Designing an antibody Fv against Paenibacillus mannose-6-phosphate isomerase

The site on this Paenibacillus mannose-6-phosphate isomerase posed a problem of mixed charge. Acidic helix residues lay beside strands carrying both acidic and basic side chains, with little exposed hydrocarbon between them. A binder had to accommodate both signs of charge while paying the cost of stripping away their water. Every structure and effect described here was computed, and none was measured.

Target sequence (possibly one domain of the enzyme): MNECLRPVMDWLDEHMGRSLHIRKAEQGDTDEVRLKLEHTDIRDDRSHALDDYTGGPVLILQGEGRVIQPGGTELNLPGNAFLIPVENIMQARIDGQTITVETGRARYDITES

Starting Fv: VH: EVQLVQSGPELKKPGASVKVSCKASGYDFTDYIINWVRQAPGQGLEWMGWIDTDFGEPTYADDFKGRFVFSLDTSVSTAYLQISSLKAEDTAVYYCERKGADSNWGQGTLVTVSS VL: DIQVTQSPSSLSASVGDRVTITCITSTDESFGVNWYQQKPGKVPKLLISGFDRLRPGVPSRFSGSGSGTDFTLTISSLQPEDVATYYCLQKGLYPHTFGQGTKVEIK

Predicted starting complex, target first:
């Protein structure tokens, strides 16, 4: 198990059932999602079904949620899930009610709301 | 302090209906999912499903699809379990539980179904 | 269709004995299982989350271990107040599933 992954899994398990706000930043792109965390899992995604990431384990945050557009418009969260590729987690840090996950490609800030 | 206070015991005849309440206090009700768990006399715990307290969407385990209905009244921070067409095998203690790492359970509601 | 099997179904041990309860799941549990204690006439109490996270206020003689499909609850030195039925809960795939329980008694 990646040494940085375990703190992320523990934090999510502690916040099961909670409303979360997720901000993903990747080279000038920002995605915002809110969801109520109904369960989590890790799957080995060899099909490359997720974004343009390569194969490897994917952390699944599942729950009813919304994608928050610029200007505040909300759309349904596709598949009721938010996915984080976790093969290359470089750092995970807890600061208050926020966990920050840095991967080789993106930064994720997950806040209990 | 987080509390889940359930309605009192029920004695019912087969074919009747019952509605169990679970009133929450000490936290923001819509921030947490509510689980329902059954325990027949002398038996183990059985997960029935949950309800999303924000959108009101229930999820049921297969054995509880049909006669079992979860609902909410968020104005009074209360979750409900309704059982219709009661059968003798529905006799059990029914628990509500706030889902999360700090597991909080209601005290349980005994529903007895007998002729 | 998820199966969760606990072993043994019951046991009787002396105060001070090491007690081990196992939980076998039919699917991999990436986030582990939960362990609950239910004392006679009481509501269930969460002891251990996931793989090994001991809940606040739970005595340190309780521990969890395992991964994949095989999980263990250990009581390092059984005490009279540990008389209870213990349940594991599979929490990865829906539907969530309790094991059938393990009843622990004192000789």
């Amino acid at each position: 198990m990646n040494e940085c992954l375990r703190p992320v899994m523990d934090w999510l398990d502690e916040h099961m059932g909670r409303s979360l706000h997720i901000r993903k930043a990747e080279q000038g792109d920002t995605d915002e999602v809110r969801l109520k965390l109904e369960h989590t899992d890790i799957r080995d995604d060899r099909s490359h079904a997720l974004d343009d990431y390569t194969g490897g384990p994917v952390l699944i945050l599942q729950g009813e949620g919304r994608v928050i557009q610029p200007g505040g418009t909300e759309l349904n969260l596709p598949g009721n899930a938010f996915l984080i590729p976790v093969e290359n987690i470089m750092q995970a840090r807890i600061d208050g009610q926020t966990i920050t996950v840095e991967t080789g490609r993106a930064r994720y800030d997950i806040t209990e709301s | 302090e987080v509390q889940l206070v359930q309605s009192g015991p029920e004695l019912k005849k087969p074919g009747a209906s019952v509605k169990v309440s679970c009133k929450a206090s000490g936290y923001d009700f819509t921030d947490y999912i509510i689980n329902w768990v059954r325990q027949a006399p002398g038996q183990g715990l059985e997960w029935m499903g949950w309800i999303d307290t924000d959108f009101g969407e229930p999820t049921y385990a297969d054995d509880f699809k049909g006669r079992f209905v979860f609902s909410l009244d968020t104005s009074v921070s209360t979750a409900y379990l309704q059982i219709s067409s009661l059968k003798a095998e529905d006799t059990a203690v029914y628990y509500c539980e706030r889902k999360g790492a700090d597991s909080n359970w209601g005290q349980g509601t005994l529903v007895t179904v007998s002729s | 269709d998820i199966q969760v099997t606990q072993s043994p179904s019951s046991l009787s041990a002396s105060v001070g004995d090491r007690v081990t309860i196992t939980c076998i799941t039919s699917t991999d549990e990436s986030f582990g299982v939960n362990w609950y204690q239910q004392k006679p006439g009481k509501v269930p109490k969460l002891l251990i989350s996931g793989f090994d996270r001991l809940r606040p206020g739970v005595p340190s003689r309780f521990s969890g271990s395992g991964s994949g499909t095989d999980f263990t609850l250990t009581i390092s030195s059984l005490q009279p107040e540990d008389v209870a039925t213990y349940y594991c809960l599979q929490k990865g795939l829906y539907p969530h599933t309790f094991g059938q329980g393990t009843k622990v008694e004192i000789k």

Binder residues carry H: or L: for the heavy or light chain, and target residues have no prefix. Numbering runs sequentially along each chain rather than following an antibody scheme. Each mutant was built on, and compared with, the best design so far, called the current lead.

1. The binder with L:G32K was predicted to bind far less avidly than the starting design. This CDR-L1 glycine had made no steady target contact, and the mutant could not be placed with confidence. Lysine may have been too bulky here, but the contacts offered no explanation.

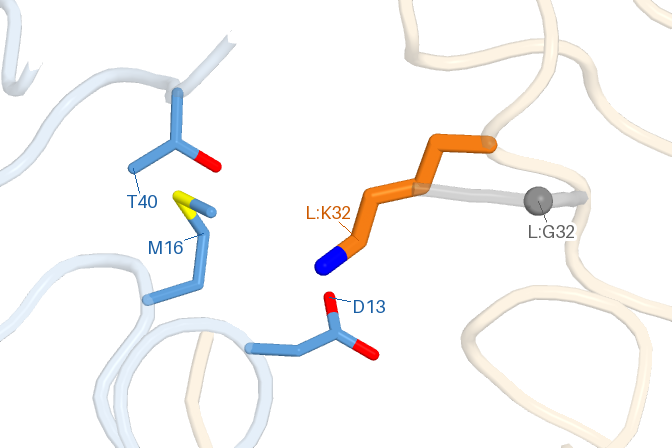
L:G32K laid onto the earlier pose near D13, M16 and T40, with the old side chain gray, the new one orange and target residues blue. These views use one predicted model apiece and draw its polar contacts as dashes; the text follows the consensus of the predictions, so the two can differ.

2. When H:D52N+L:S30G was applied, predicted binding weakened sharply. H:D52 in CDR-H2 had formed a salt bridge with K36, although close to the like-charged E38. L:S30 in CDR-L1 had rested against I42 and hydrogen-bonded to its backbone. The mutant removed a charge and a side chain together and yielded no reliable pose, so neither substitution could be singled out.

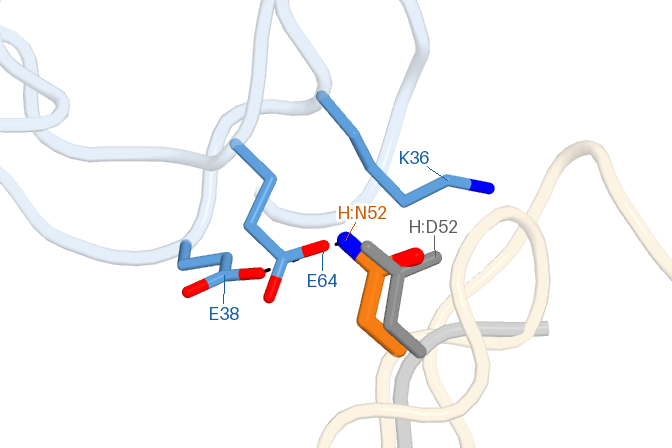
H:D52N near K36, E38 and E64.

3. Taking on H:E57T+H:K99Y brought a predicted improvement in binding. In CDR-H2, threonine replaced a carboxylate lying near E64 and hydrogen-bonded to that residue, plausibly turning repulsion into attraction. In CDR-H3, tyrosine kept the lysine's contact with M16 but gave up its hydrogen bond to the E38 backbone. H:D31 and H:I33 also gained backbone-to-backbone bonds with S19 and G17. The pair was carried forward, with the credit undivided.

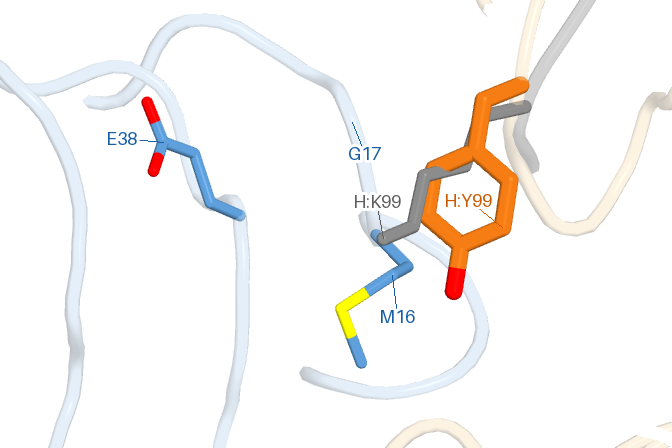
H:K99Y near M16, G17 and E38.

4. Taken on its own, H:I33L appeared in the model to favor binding, and it joined the current lead. Both side chains at this CDR-H1 position lay against G17, K36 and E38, and the backbone bond to G17 persisted. Elsewhere, H:W50 lost contact with H39 and H:T53 lost a hydrogen bond to K36. Leucine's branching may have fitted better, but the contacts did not explain the gain.

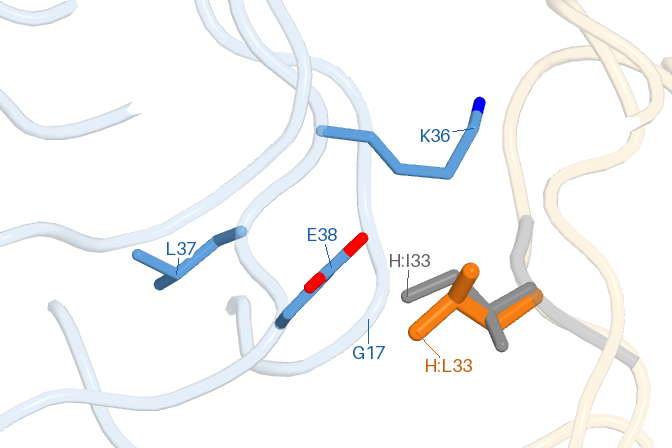
H:I33L near G17, K36, L37 and E38.

5. H:T57V+H:Y99L+L:L93H weakened predicted binding. Valine still touched E64 but lacked the hydroxyl to hydrogen-bond with it. H:L99 nestled against M16 and G17, while position 93 in CDR-L3 only grazed H39 with either side chain. Leaving a carboxylate beside a nonpolar group was a plausible cost, though not an isolated one.

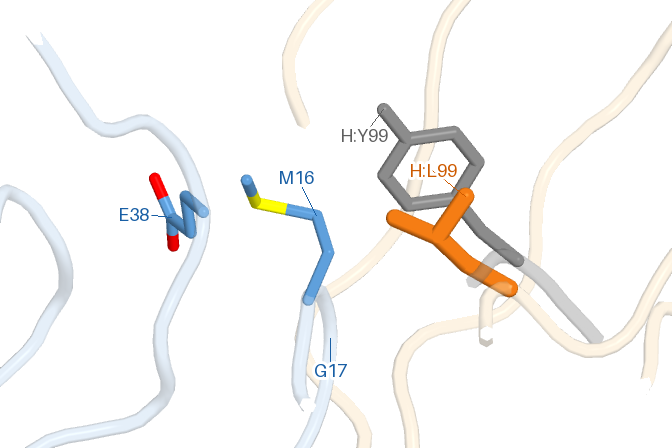
H:Y99L near M16, G17 and E38.

6. With H:D31Y+H:L33S+L:F51Y, computed binding went down steeply. H:Y31 kept the backbone bond to S19 and reached S113, while position 51 in CDR-L2 went from brushing M9 to no steady contact. H:S33 retained the G17 bond but lost leucine's packing against G17, K36 and E38, and H:Y32 lost its hydrogen bond to R18. Preserving the backbone pairing was apparently not enough.

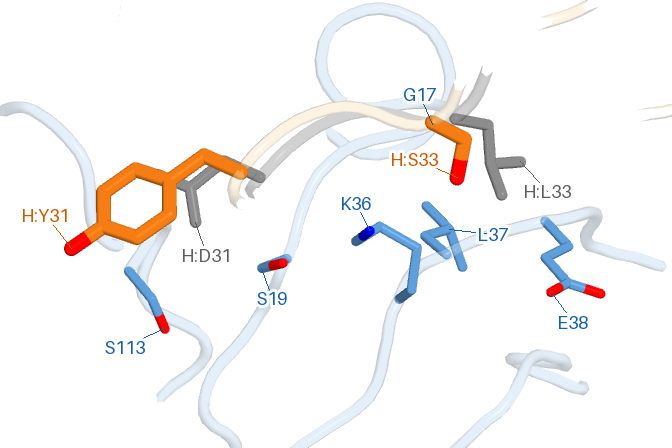
H:D31Y and H:L33S near G17, S19, K36, L37, E38 and S113.

7. The binder with H:D54N+L:Y94V was expected to bind far less avidly than the current lead. Neutral asparagine in CDR-H2 gave up the aspartate's salt bridge with R34. Valine in CDR-L3 still met H39 but could not replace tyrosine's hydrogen bond to E38. Either loss could have mattered, and a new salt bridge from H:D102 to R18 did not compensate.

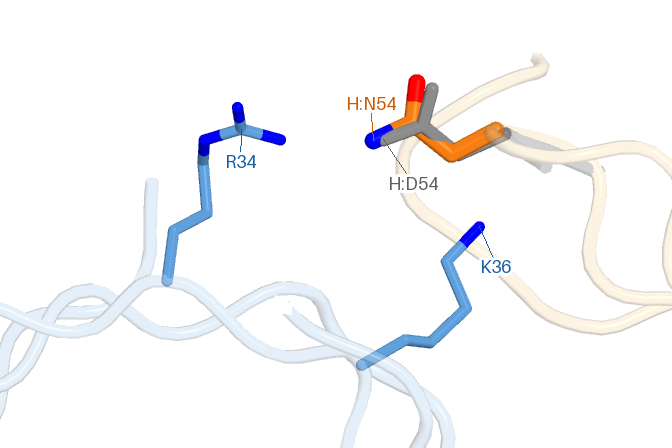
H:D54N near R34 and K36.

8. When H:D52R was applied, modelled binding weakened greatly and no dependable pose emerged. The aspartate had lain against K36 and close to E38 and E64, so a positive charge might have seemed attractive. However, arginine is much longer and shares the charge of K36, suggesting crowding, repulsion or both.

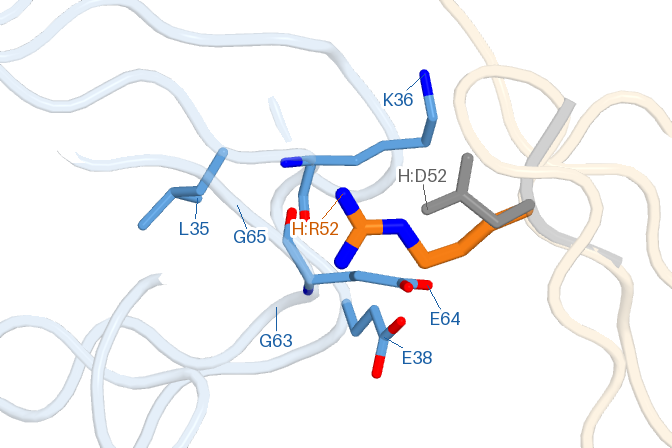
H:D52R laid onto the earlier pose near K36, E38 and E64.

9. Adopting H:L33M+H:F55E+L:S30M meant a large predicted loss of binding. H:L33 had packed against the target's strands, H:F55 in CDR-H2 had covered E64, G65 and R66, and L:S30 had hydrogen-bonded to D41 and the I42 backbone. Swapping a ring for an acid beside E64 was one suspect, but without a trustworthy pose the cause remained open.

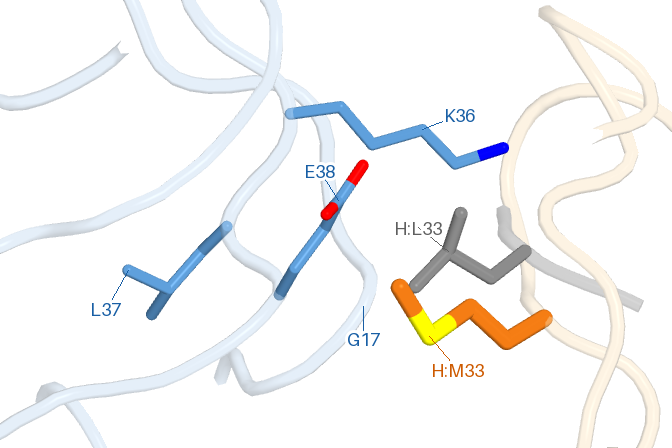
H:L33M near G17, K36, L37 and E38.

10. By itself, H:D52E appeared in the prediction to disfavor binding. The longer acid formed a salt bridge with K36, but H:F55 lost contact with G65, L:F31 with L12, and L:S49 its hydrogen bond to D13. The extra methylene may have nudged the interface out of register. Together with the arginine result, this suggested that position 52 needed a short side chain.

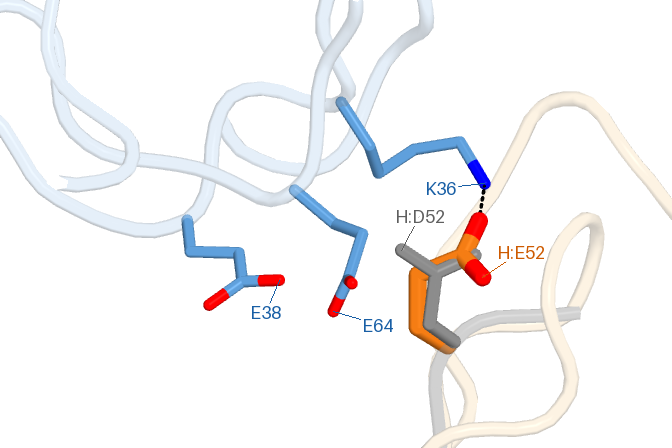
H:D52E near K36, E38 and E64.

11. H:Y32D+H:Y99W+H:G100W severely weakened predicted binding. H:D32 in CDR-H1 exchanged tyrosine's hydrogen bond to R18 for a salt bridge. However, H:W99 lost hold of M16, and H:W100, like the glycine before it, hardly reached the target. The pose shifted and H:A101 left E14, perhaps because CDR-H3 could not accommodate two adjacent indoles.

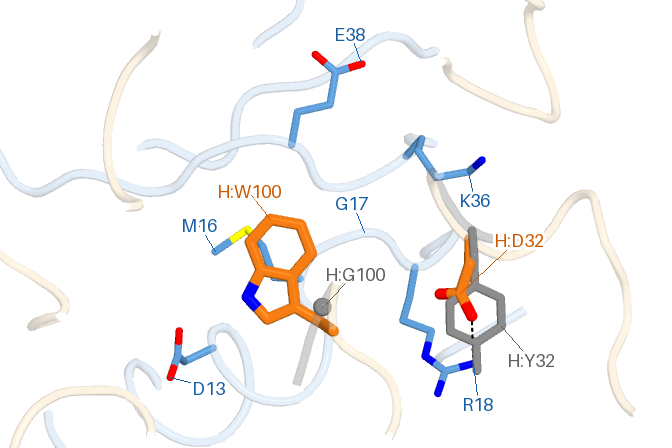
H:Y32D and H:G100W near D13, M16, G17, R18, K36 and E38.

12. With H:D31S+H:A101K, expected binding fell a long way. H:S31 kept the S19 backbone bond and added hydrogen bonds to R18 and S113. H:K101 in CDR-H3 touched E14, as alanine had, without forming a salt bridge. Light-chain contacts with L12, I42 and D13 disappeared. An unpaired lysine may have been costly, though its effect could not be separated from the serine's.

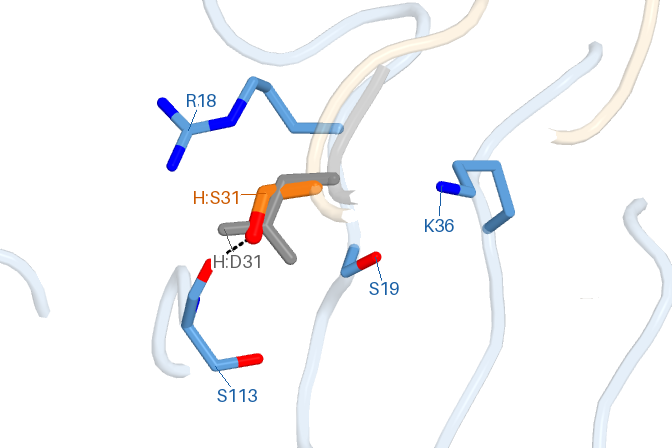
H:D31S near R18, S19, K36 and S113.

13. The binder with L:S30K was predicted to bind more avidly and became the current lead. Lysine replaced serine's hydrogen bond to D41 with a salt bridge, kept the bond to the I42 backbone and lay against I42 itself. Its charged tip and hydrocarbon stem plausibly suited these acidic and nonpolar neighbors. H:W50 and L:H96 also gained contacts with H39.

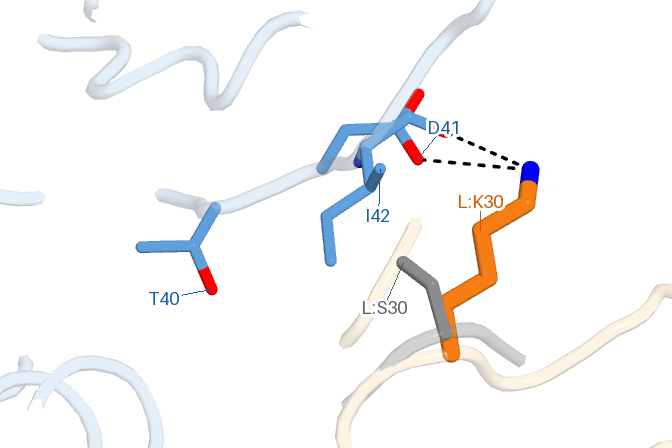
L:S30K near T40, D41 and I42.

14. When H:D54T+H:F55K+L:Y94I was applied, computed binding weakened. H:T54 traded the R34 salt bridge for a hydrogen bond to K36. H:K55 paired with E64 but surrendered the ring's broad contact across E64, G65 and R66. L:I94 sat more snugly on H39, while H:D31 lost its backbone bond to S19. The new interactions apparently fell short of those they replaced.

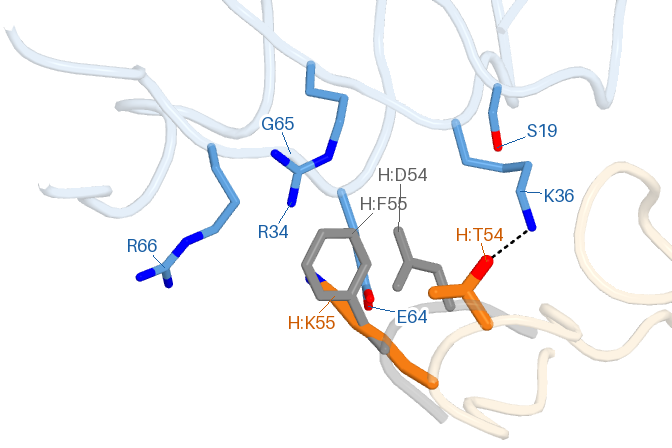
H:D54T and H:F55K near S19, R34, K36, E64, G65 and R66.

15. Taking on H:Y99F+L:F31R+L:K91Y gave a predicted improvement in binding, and all three substitutions were kept. H:F99 held M16 without a hydroxyl. L:R31 in CDR-L1 abandoned phenylalanine's packing on M9, T40, D41, I42 and L59 for a salt bridge with D10, despite nearby R6. L:Y91 in CDR-L3 replaced a salt bridge to D13 with a hydrogen bond and packed against D13 and M16. L:G50 gained a backbone hydrogen bond to D13, while L:K30 lost its bridge to D41. Closer engagement of the helix may have outweighed the losses, but no substitution was isolated.

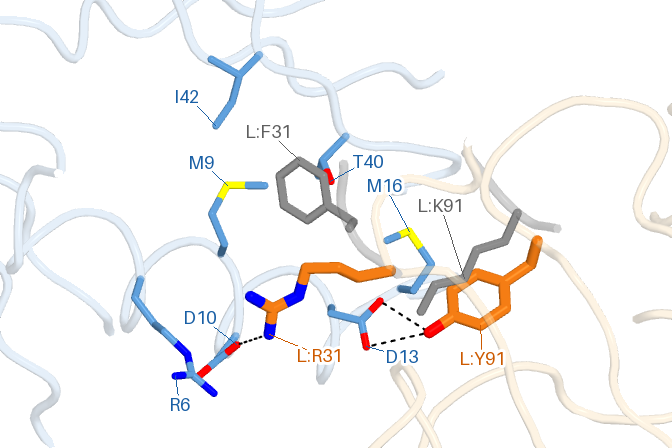
L:F31R and L:K91Y near R6, M9, D10, D13, M16, T40 and I42.

The best design overall differed from the start by H:I33L+H:E57T+H:K99F+L:S30K+L:F31R+L:K91Y. It had a confidently modelled interface and was predicted to bind far better than the starting Fv.

Final Fv: VH: EVQLVQSGPELKKPGASVKVSCKASGYDFTDYLINWVRQAPGQGLEWMGWIDTDFGTPTYADDFKGRFVFSLDTSVSTAYLQISSLKAEDTAVYYCERFGADSNWGQGTLVTVSS VL: DIQVTQSPSSLSASVGDRVTITCITSTDEKRGVNWYQQKPGKVPKLLISGFDRLRPGVPSRFSGSGSGTDFTLTISSLQPEDVATYYCLQYGLYPHTFGQGTKVEIK

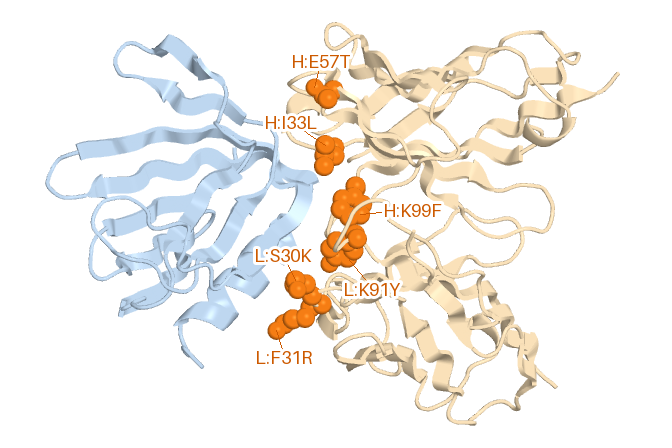
The whole final complex, with the target pale blue, the binder pale orange and side chains that differ from the start as orange spheres.

The predictions favored a light chain that met the acidic helix with cations and hydrogen-bond donors: L:R31 at D10, L:R53 and L:R55 at D13 and E14, and L:Y91 at D13. Beside them, they favored the rings of H:F99 and L:Y91 over M16. Lysine at L:30 helped when introduced, although its salt bridge did not last.

Along the strands, the favored arrangement combined backbone pairing from H:D31 and H:L33 with leucine packing against G17 and K36. It placed tyrosines at H:32 and L:94 to hydrogen-bond with R18 and E38, a short acid at H:52 beside K36, and another at H:54 facing R34. Near E64, it used a ring at H:55 and a small neutral donor at H:57. Several of these preferences rested on combined substitutions and remained tentative.

The predictions argued against lysine at L:32, longer side chains at H:52 and, less certainly, extra bulk in CDR-H3. A new salt bridge was no guarantee of better predicted binding when the surrounding contacts suffered.